The target is an RNA polymerase sigma factor 70 region 4 type 2 domain-containing protein from Sphingobacterium.

Target sequence: MKDDLKYVEILCLGHEAGLQYFIAQFGEPLHFFAYKITKNREVSEEIVSESFCKLWQRKEKMETYEMVRSFLFSVTRNACYDHMGSAYQKKISLSHNDWTSIEGKEGDMLGQIIYIELIKQIIQELEKLPKKQAEIFRLSYIEGLDTEEICRVLNTTANNVYFAKSKVLNVLRQNLSKKDMGLYLTLIAWMLPLD

Starting nanobody, numbered sequentially along the chain: EVQLVESGGGLVEAGGSLRLSCVASGLTFSDYNMAWFRQVPGQEREFVSHIRWNGSITYYADSVKGRFTISRDNAKNAMYLQMNELKPDDTAVYYCAALKYGGYLRGFPMAYQFWGQGTQVTVSS

Co-folded model of the target and the binder:
């Protein structure tokens, strides 16, 4: 909170430390979002990189943390949709993805806030886990590697990959027990399918 | 204090080879993704190559694919760039850089938290 306001001012003054703070806050959530839409690891990395480049170009106009968050999400989302084309936007509108049920102008804002909150909670829980388990989760859901790729990268087995994913999901379900479970469980089921 | 120190630069004829090294201190090296960037005076830093913290995934700029090989040795806190089939266009100052967060931002210089001083590579025709 206080750090958020401090780093908006640092960013606005043109210091790279300000940008690096927001990369640490939003980089993983934005990449996860982009990958979920584009299904392409390299494209998602390019989109997220360009989003931060655009933030840097407009840094002097950023007055609040919420402005930075909204800007980053909007440019990332628009770039994803532009990459996928109009057919994908129609498919999203017709599919009943849990978070797409919050459609329209206000629904987009609510979905954005809930999505960011959920992803930040996931990242916080990853930091509490053993490094290898956290990395399996990041490689799978944030960076988009499939199970076979993860097994090669980490010299591990498919069973260990599935075990790590299940453990993270169980921790998330326990952590969300004190919140509106319907919406968060729906978003989790969409974001992190059990395979 | 974190320090990244490059070495291995020099003058080489076109078609030759060089091996750059980057030795890190003051950080837990195995937590960091590492990268090489290069810069020609008056231009912005250009992405060359990136290696994941555990060495398992590597990325290359199109201009260097097949000619350059990035590697790391976490026991020695070192990263390397083997440069083969060097061209005059490869002439630049080469920098090593470290990135703990945002490994998916590998080509974005401003995402990197720590930088070396650079080592000059000059490729003569």
């Amino acid at each position: 909170m206080k750090d958020d306001l401090k780093y908006v001012e640092i960013l606005c003054l043109g210091h790279e430390a300000g940008l690096q703070y927001f990369i640490a806050q939003f980089g993983e959530p934005l990449h996860f979002f982009a990958y979920k839409i584009t299904k392409n690891r390299e494209v998602s990395e390019e989109i997220v990189s360009e989003s931060f480049c655009k933030l840097w170009q407009r840094k002097e106009k950023m007055e609040t943390y919420e402005m930075v968050r909204s800007f980053l999400f909007s440019v990332t989302r628009n770039a994803c949709y532009d990459h996928m084309g109009s057919a994908y936007q129609k498919k999203i509108s017709l599919s009943h993805n849990d978070w797409t049920s919050i459609e329209g102008k206000e629904g987009d804002m609510l979905g954005q806030i809930i999505y960011i909150e959920l992803i930040k909670q996931i990242i916080q829980e990853l930091e509490k886990l053993p490094k290898k388990q956290a990395e399996i989760f990041r490689l799978s859901y944030i960076e988009g590697l499939d199970t076979e790729e993860i097994c090669r990268v980490l010299n591990t087995t498919a069973n260990n990959v599935y075990f790590a994913k299940s453990k993270v999901l169980n921790v998330l379900r326990q952590n969300l027990s004190k919140k509106d479970m319907g919406l968060y469980l729906t978003l989790i089921a969409w974001m992190l399918p059990l395979d | 204090e974190v320090q990244l120190v490059e070495s291995g630069g020099g003058l080489v004829e076109a078609g030759g080879s060089l091996r750059l090294s980057c030795v890190a201190s003051g950080l837990t090296f195995s937590d960091y993704n590492m990268a090489w960037f290069r810069q020609v005076p008056g231009q912005e830093r250009e992405f060359v190559s990136h290696i994941r913290w555990n060495g398992s995934i590597t990325y290359y700029a199109d201009s260097v694919k097949g000619r350059f090989t990035i590697s790391r040795d976490n026991a020695k806190n070192a990263m390397y760039l083997q440069m083969n089939e060097l061209k005059p266009d490869d002439t630049a100052v080469y920098y090593c850089a470290a990135l703990k967060y945002g490994g998916y931002l590998r080509g974005f210089p401003m995402a990197y938290q720590f930088w070396g001083q650079g080592t000059q590579v000059t490729v003569s025709s």

All structures and outcomes here are computed predictions, and none rests on a binding measurement.

## Mutant 1: N54R

Asn54, in the nanobody's CDR2, grazes the target's Val153 and Leu154. With arginine there, the mutant scores far below the starting design. No reliable pose emerges, though a long, charged side chain plausibly suits these nonpolar neighbours poorly.

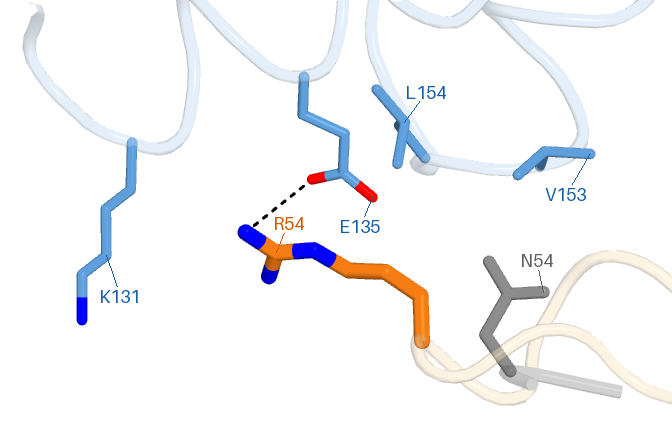
N54R near target Lys131, Glu135, Val153 and Leu154, with the old side chain gray, the new one orange and target residues blue. Here and below, any dashes link polar atoms that lie close in one sampled model; some don't hold up in repeat predictions, and the text doesn't count them.

## Mutant 2: L105N

Leu105 of CDR3 rests against the target's Ile23, Val48, Ser49 and Phe52. Predicted affinity decreases when it becomes asparagine. Asn105 only brushes Glu45, Val48 and Ser49, and the binder's Tyr104 loses its hydrogen bonds to the target backbone. A polar amide probably cannot replace leucine on this largely hydrophobic patch.

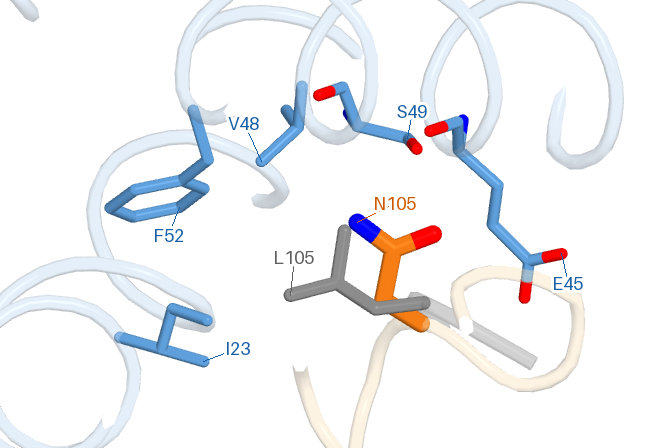
L105N with target Ile23, Glu45, Val48, Ser49 and Phe52.

## Mutant 3: N54F

Phenylalanine replaces the binder's Asn54, with its faint contacts to target Val153 and Leu154. The mutant scores above the starting design and becomes the running best. Phe54 packs against the target's Leu139, Glu143, Leu145 and Val153. Covering this mostly nonpolar surface seems to outweigh the loss of the hydrogen bond from binder Trp53 to target Glu135.

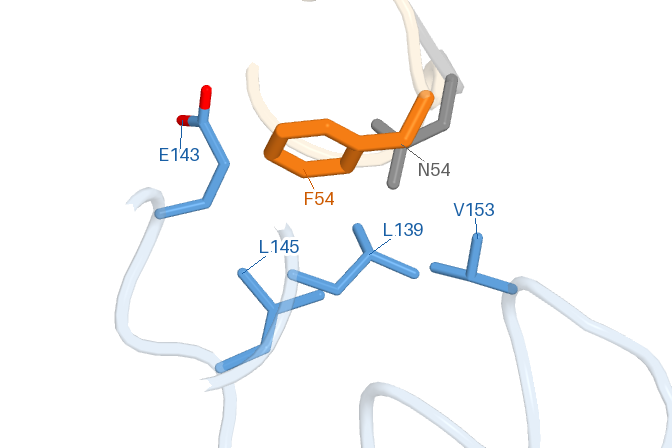
N54F, the old binder laid onto the new pose, with target Leu139, Glu143, Leu145 and Val153.

## Mutant 4: S56M

Ser56 of CDR2 lies in light contact with target Leu145 and Val153. Methionine leaves predicted affinity essentially unchanged and is not kept. It reaches Leu145, Glu149 and Val153, but ordering a flexible side chain may cost as much as the packing returns.

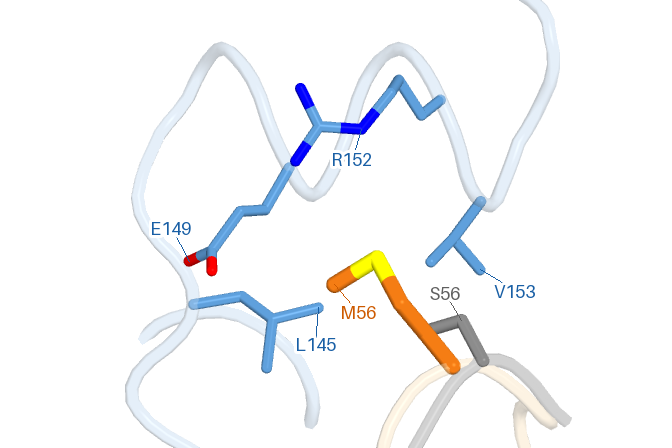
S56M with target Leu145, Glu149, Arg152 and Val153.

## Mutant 5: W53H

The binder's Trp53 lies against target Glu135, Arg138 and Leu139 and hydrogen-bonds to Glu143. The histidine mutant scores below the running best. His53 holds no lasting contact, the pose shifts, and binder Phe54 parts from Glu143. The smaller ring is probably unable to span the same surface.

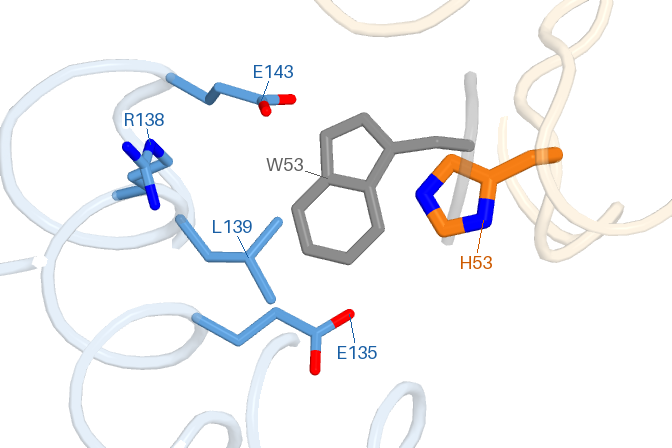
W53H with target Glu135, Arg138, Leu139 and Glu143.

## Mutant 6: Y104F and R106K

In CDR3, Tyr104 hydrogen-bonds to the backbone of target Gly27 and Glu28 and packs against Gly27, His31, Glu45 and Val48, while Arg106 forms a salt bridge with Glu45. Predicted affinity increases with the two mutations, and both enter the running best. Phe104 gives up the hydrogen bonds but adds packing on Glu28, and Lys106 preserves the salt bridge. The hydroxyl appears dispensable, although this mutant cannot divide the credit.

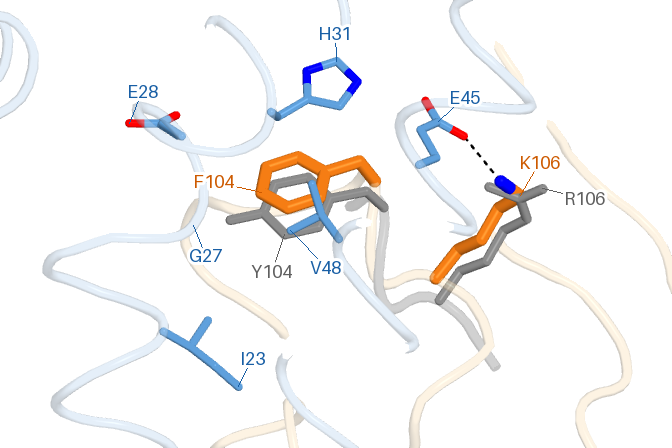
Y104F and R106K with target Gly27, Glu28, His31, Glu45 and Val48.

## Mutant 7: S30D and A111V

Ser30 of CDR1 hydrogen-bonds to target Lys131, and Ala111 of CDR3 skims Gln20 and Ile23. Changing both brings a large decrease in predicted affinity. Asp30 makes a backbone hydrogen bond to Lys131 but no salt bridge, and Val111 packs on Ile23. The binder's Trp53 trades Leu139 and Glu143 for other partners, and its Arg52 loses a salt bridge to Glu45. Either mutation could be responsible.

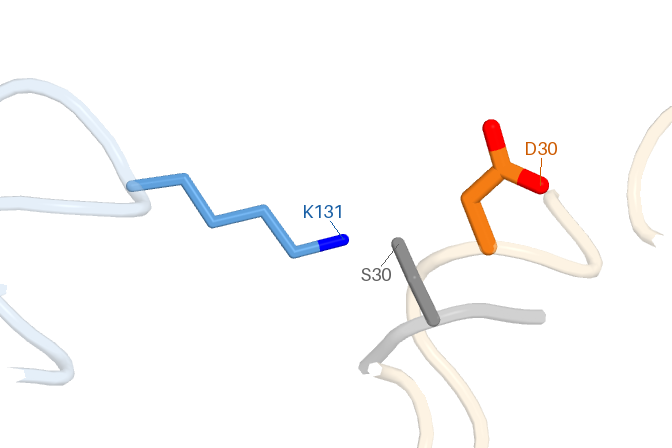
S30D with target Lys131.

## Mutant 8: G102A and F108M

Gly102 of CDR3 just reaches target Glu28, and Phe108 sits against Leu19, Phe52 and Cys53. This mutant scores above the running best and takes its place. Ala102 makes a backbone hydrogen bond to Glu28, while Met108 packs only on Phe52. Alanine may steady the loop by restricting its backbone, but neither mutation is tested alone.

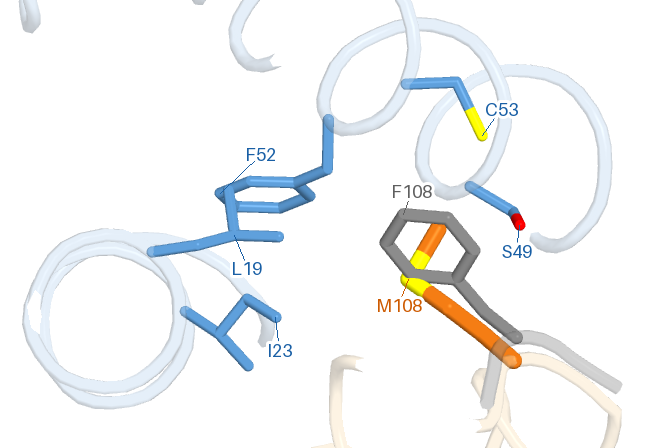
F108M with target Leu19, Ile23, Ser49, Phe52 and Cys53.

## Mutant 9: Y112W

The binder's Tyr112 forms a backbone hydrogen bond with target Gln20. With tryptophan in its place, predicted affinity decreases. That bond survives, but binder Ala102 loses its bond to Glu28, and Phe104 comes away from Glu28 and His31. The larger ring may disturb how CDR3 sits, a cost that new contacts elsewhere do not offset.

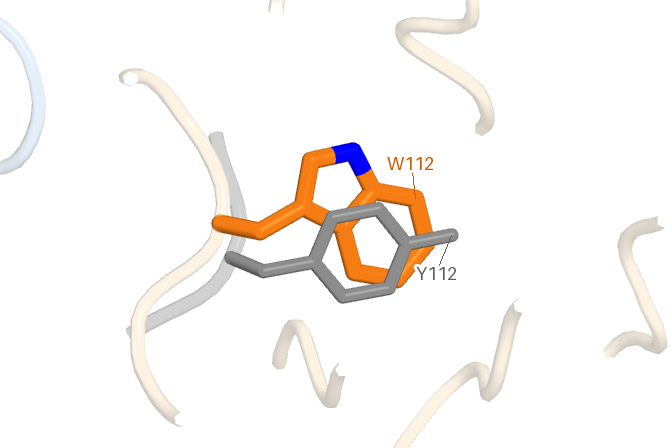
Y112W, with no target residue near enough to be drawn.

## Mutant 10: S56N and I57L

In CDR2, Ser56 grazes target Val153 and Ile57 grazes Leu145. The double mutant scores about level with the running best and is set aside. Both new side chains pack on Val153, and Asn56 hydrogen-bonds to its backbone. Binder Trp53 meanwhile moves from Leu139 and Glu143 to Lys131 and Glu135, so gains and losses may cancel.

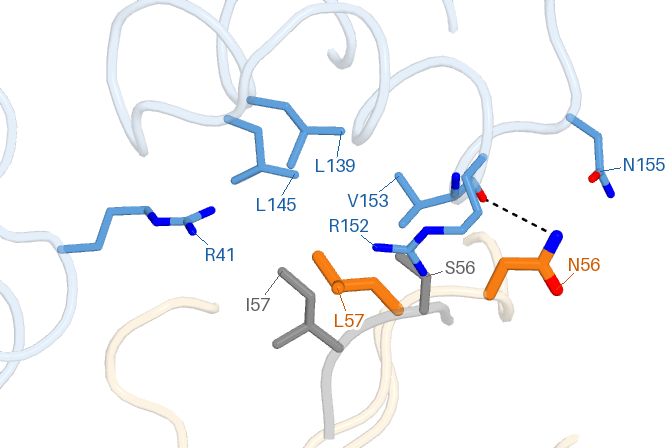
S56N and I57L with target Leu139, Leu145, Arg152 and Val153.

## Mutant 11: R52Y and Y112T

The binder's Arg52 pairs with target Glu143, and Tyr112 has its backbone bond to Gln20. Replacing both causes a steep decrease in predicted affinity. The complex cannot be modelled with confidence. Tyrosine lacks the charge for a salt bridge, which is one possible cause, but threonine may contribute too.

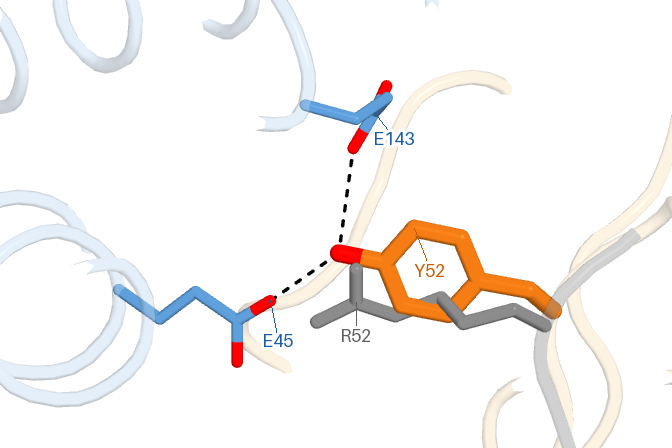
R52Y with target Glu45 and Glu143.

## Mutant 12: F104Y

The binder's Phe104, packed against target Gly27, Glu28, His31, Glu45 and Val48, returns to tyrosine. The mutant scores far below the running best. Tyr104 keeps that packing and regains its hydrogen bonds to the backbone of Gly27 and Glu28, but binder Ala102 loses its own bond to Glu28. The hydroxyl may compete with Ala102, and burying it may cost more than its bonds repay.

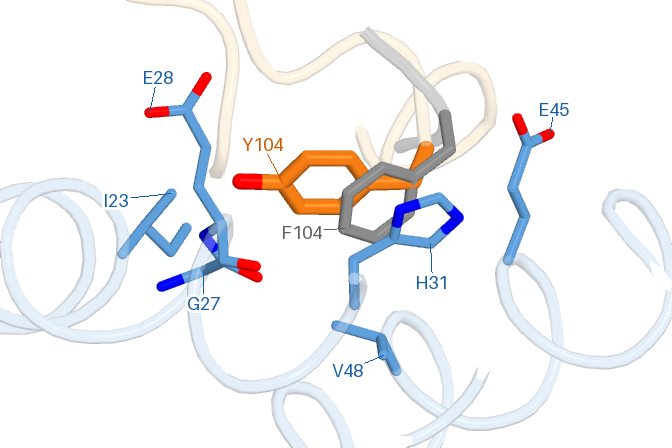
F104Y with target Gly27, Glu28, His31, Glu45 and Val48.

## Mutant 13: I57P and F104Y

Proline replaces binder Ile57, which brushes target Leu145, and tyrosine replaces Phe104 at its site around Gly27 and His31. Predicted affinity decreases sharply. Pro57 has no stable contact, and Tyr104 again bonds to the target backbone while the Ala102 bond disappears. Since F104Y alone is very costly, little can be concluded about proline.

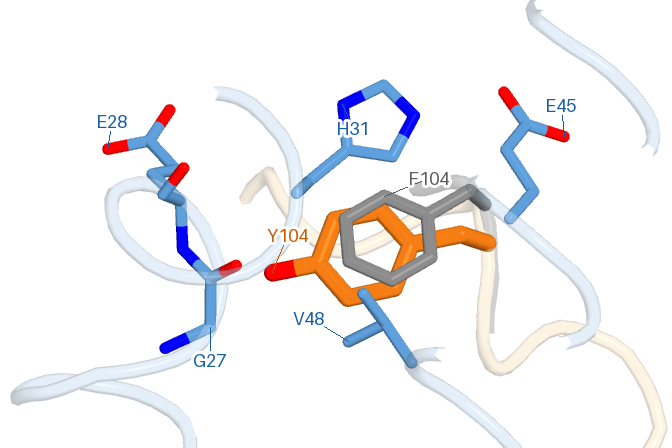
F104Y with target Gly27, Glu28, His31, Glu45 and Val48.

## Mutant 14: S30Y

The binder's Ser30, hydrogen-bonded to target Lys131, becomes tyrosine. The result scores below the running best. Tyr30 packs against Lys131 and Glu135 and hydrogen-bonds to the latter, yet the distant bond from binder Ala102 to Glu28 is lost. The local contacts do not explain the decrease.

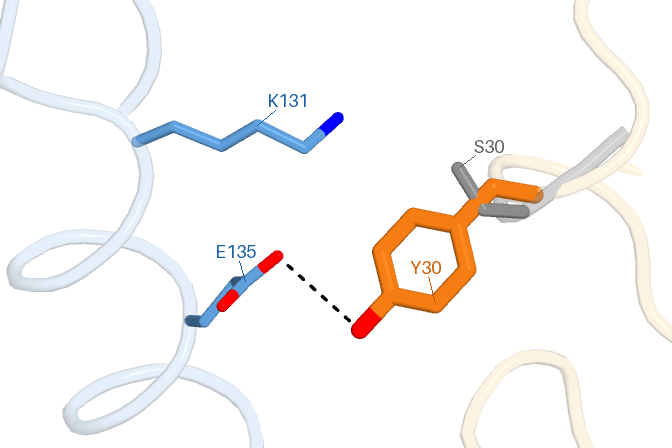
S30Y with target Lys131 and Glu135.

## Mutant 15: F54M and A111L

The binder's Phe54 covers target Leu139, Glu143, Leu145 and Val153, while Ala111 lightly meets Gln20 and Ile23. With methionine and leucine, the mutant scores far below the running best. No dependable pose is found. Methionine may fit less well than a flat ring, or leucine may crowd the interface, and the two effects cannot be separated.

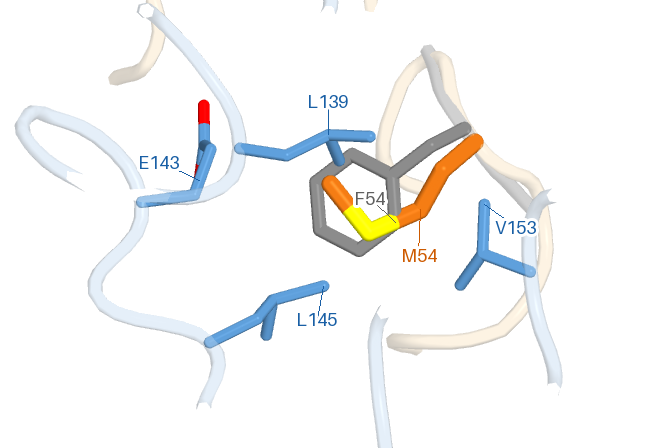
F54M, laid onto the earlier design's pose, with target Leu139, Glu143, Leu145 and Val153.

## Mutant 16: Y101D and L105S

In CDR3, Tyr101 leans on target Arg138, and Leu105 on Ile23 and Ser49. Predicted affinity decreases greatly when both are replaced. Asp101 finds no steady partner, and Ser105 scarcely reaches Ile23. Lost nonpolar packing is a likely cause, consistent with L105N, though each mutation's share is unknown.

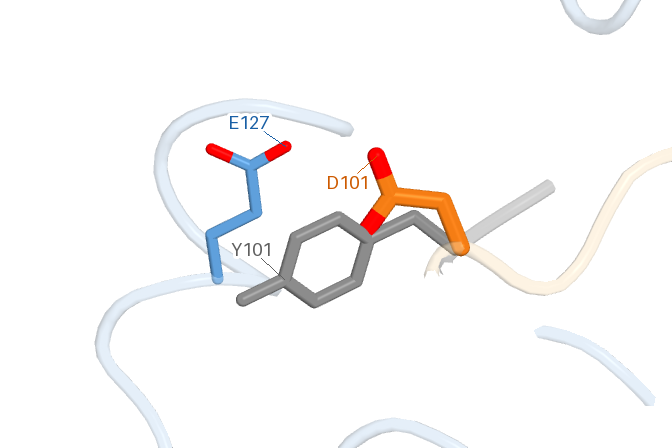
Y101D, the old binder laid onto the new pose, with target Glu127.

## Mutant 17: D31P and M108G

The binder's Asp31 forms a salt bridge with target Lys131 while lying near the like-charged Glu135, and Met108 touches Phe52. The mutant falls far below the running best in score. Its pose is too uncertain to interpret. Proline removes a charge and glycine a hydrophobic side chain, and either might also alter its loop.

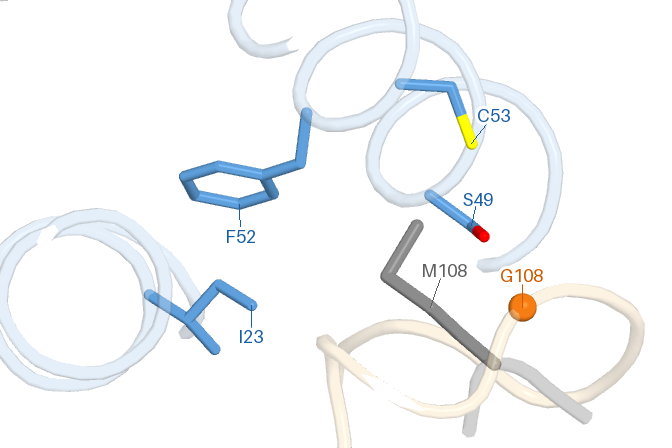
M108G with target Ile23, Ser49, Phe52 and Cys53.

## Mutant 18: F54H

Histidine replaces binder Phe54 against target Leu139, Glu143, Leu145 and Val153. A large decrease in predicted affinity follows. His54 only skims Leu139, Glu143 and Val153, while binder Trp53 leaves Leu139 and Ala102 loses its bond to Glu28. Aromaticity alone seems insufficient here, since the smaller, more polar ring covers the patch poorly.

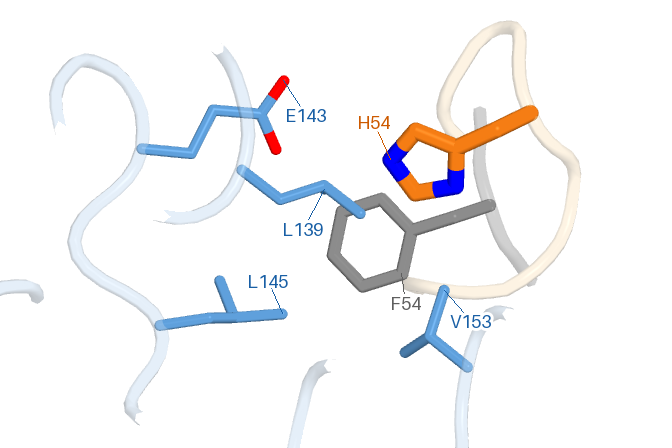
F54H with target Leu139, Glu143, Leu145 and Val153.

## The final design

The best design overall is mutant 8, which carries N54F, G102A, Y104F, R106K and F108M. It scores far above the starting nanobody, and its interface is predicted with confidence.

Final sequence: EVQLVESGGGLVEAGGSLRLSCVASGLTFSDYNMAWFRQVPGQEREFVSHIRWFGSITYYADSVKGRFTISRDNAKNAMYLQMNELKPDDTAVYYCAALKYAGFLKGMPMAYQFWGQGTQVTVSS

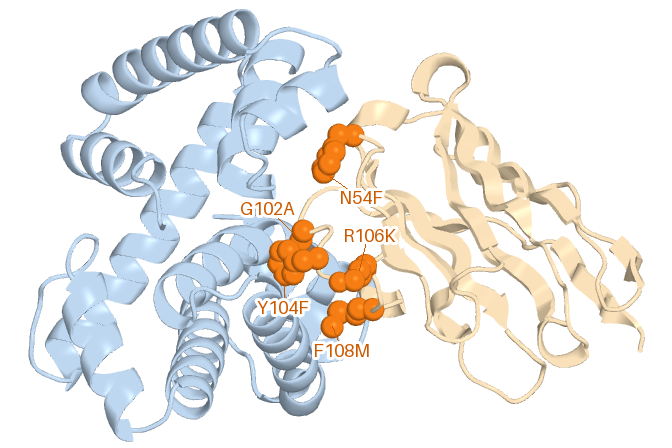
The final complex, with the target pale blue, the binder pale orange and the side chains that differ from the start as orange spheres.

## What the target wants

The predictions favor large, hydrophobic rings in CDR2: Trp53 against the target's Glu135 and Leu139, and Phe54 over its Leu139, Leu145 and Val153. Histidine does worse at both positions, as does arginine at 54. Extra contacts from binder positions 56 and 57 bring no net gain.

In CDR3 they favor phenylalanine over tyrosine at 104, alongside Ala102 and its backbone bond to target Glu28. Every mutant that loses this bond scores lower, although that does not prove it the cause. Position 105 prefers leucine to the polar residues tried. The binder's Met108 and Met110 add packing on target Phe52 and Trp56 respectively, and Tyr101 rests on Arg138.

Three salt bridges complete the modelled interface, joining binder Asp31, Arg52 and Lys106 to target Lys131, Glu143 and Glu45 respectively. These charges seem worth keeping, although none is removed in isolation. The predictions argue against tyrosine at 30 and tryptophan at 112 and, less firmly because other mutations come with them, against larger side chains at 111.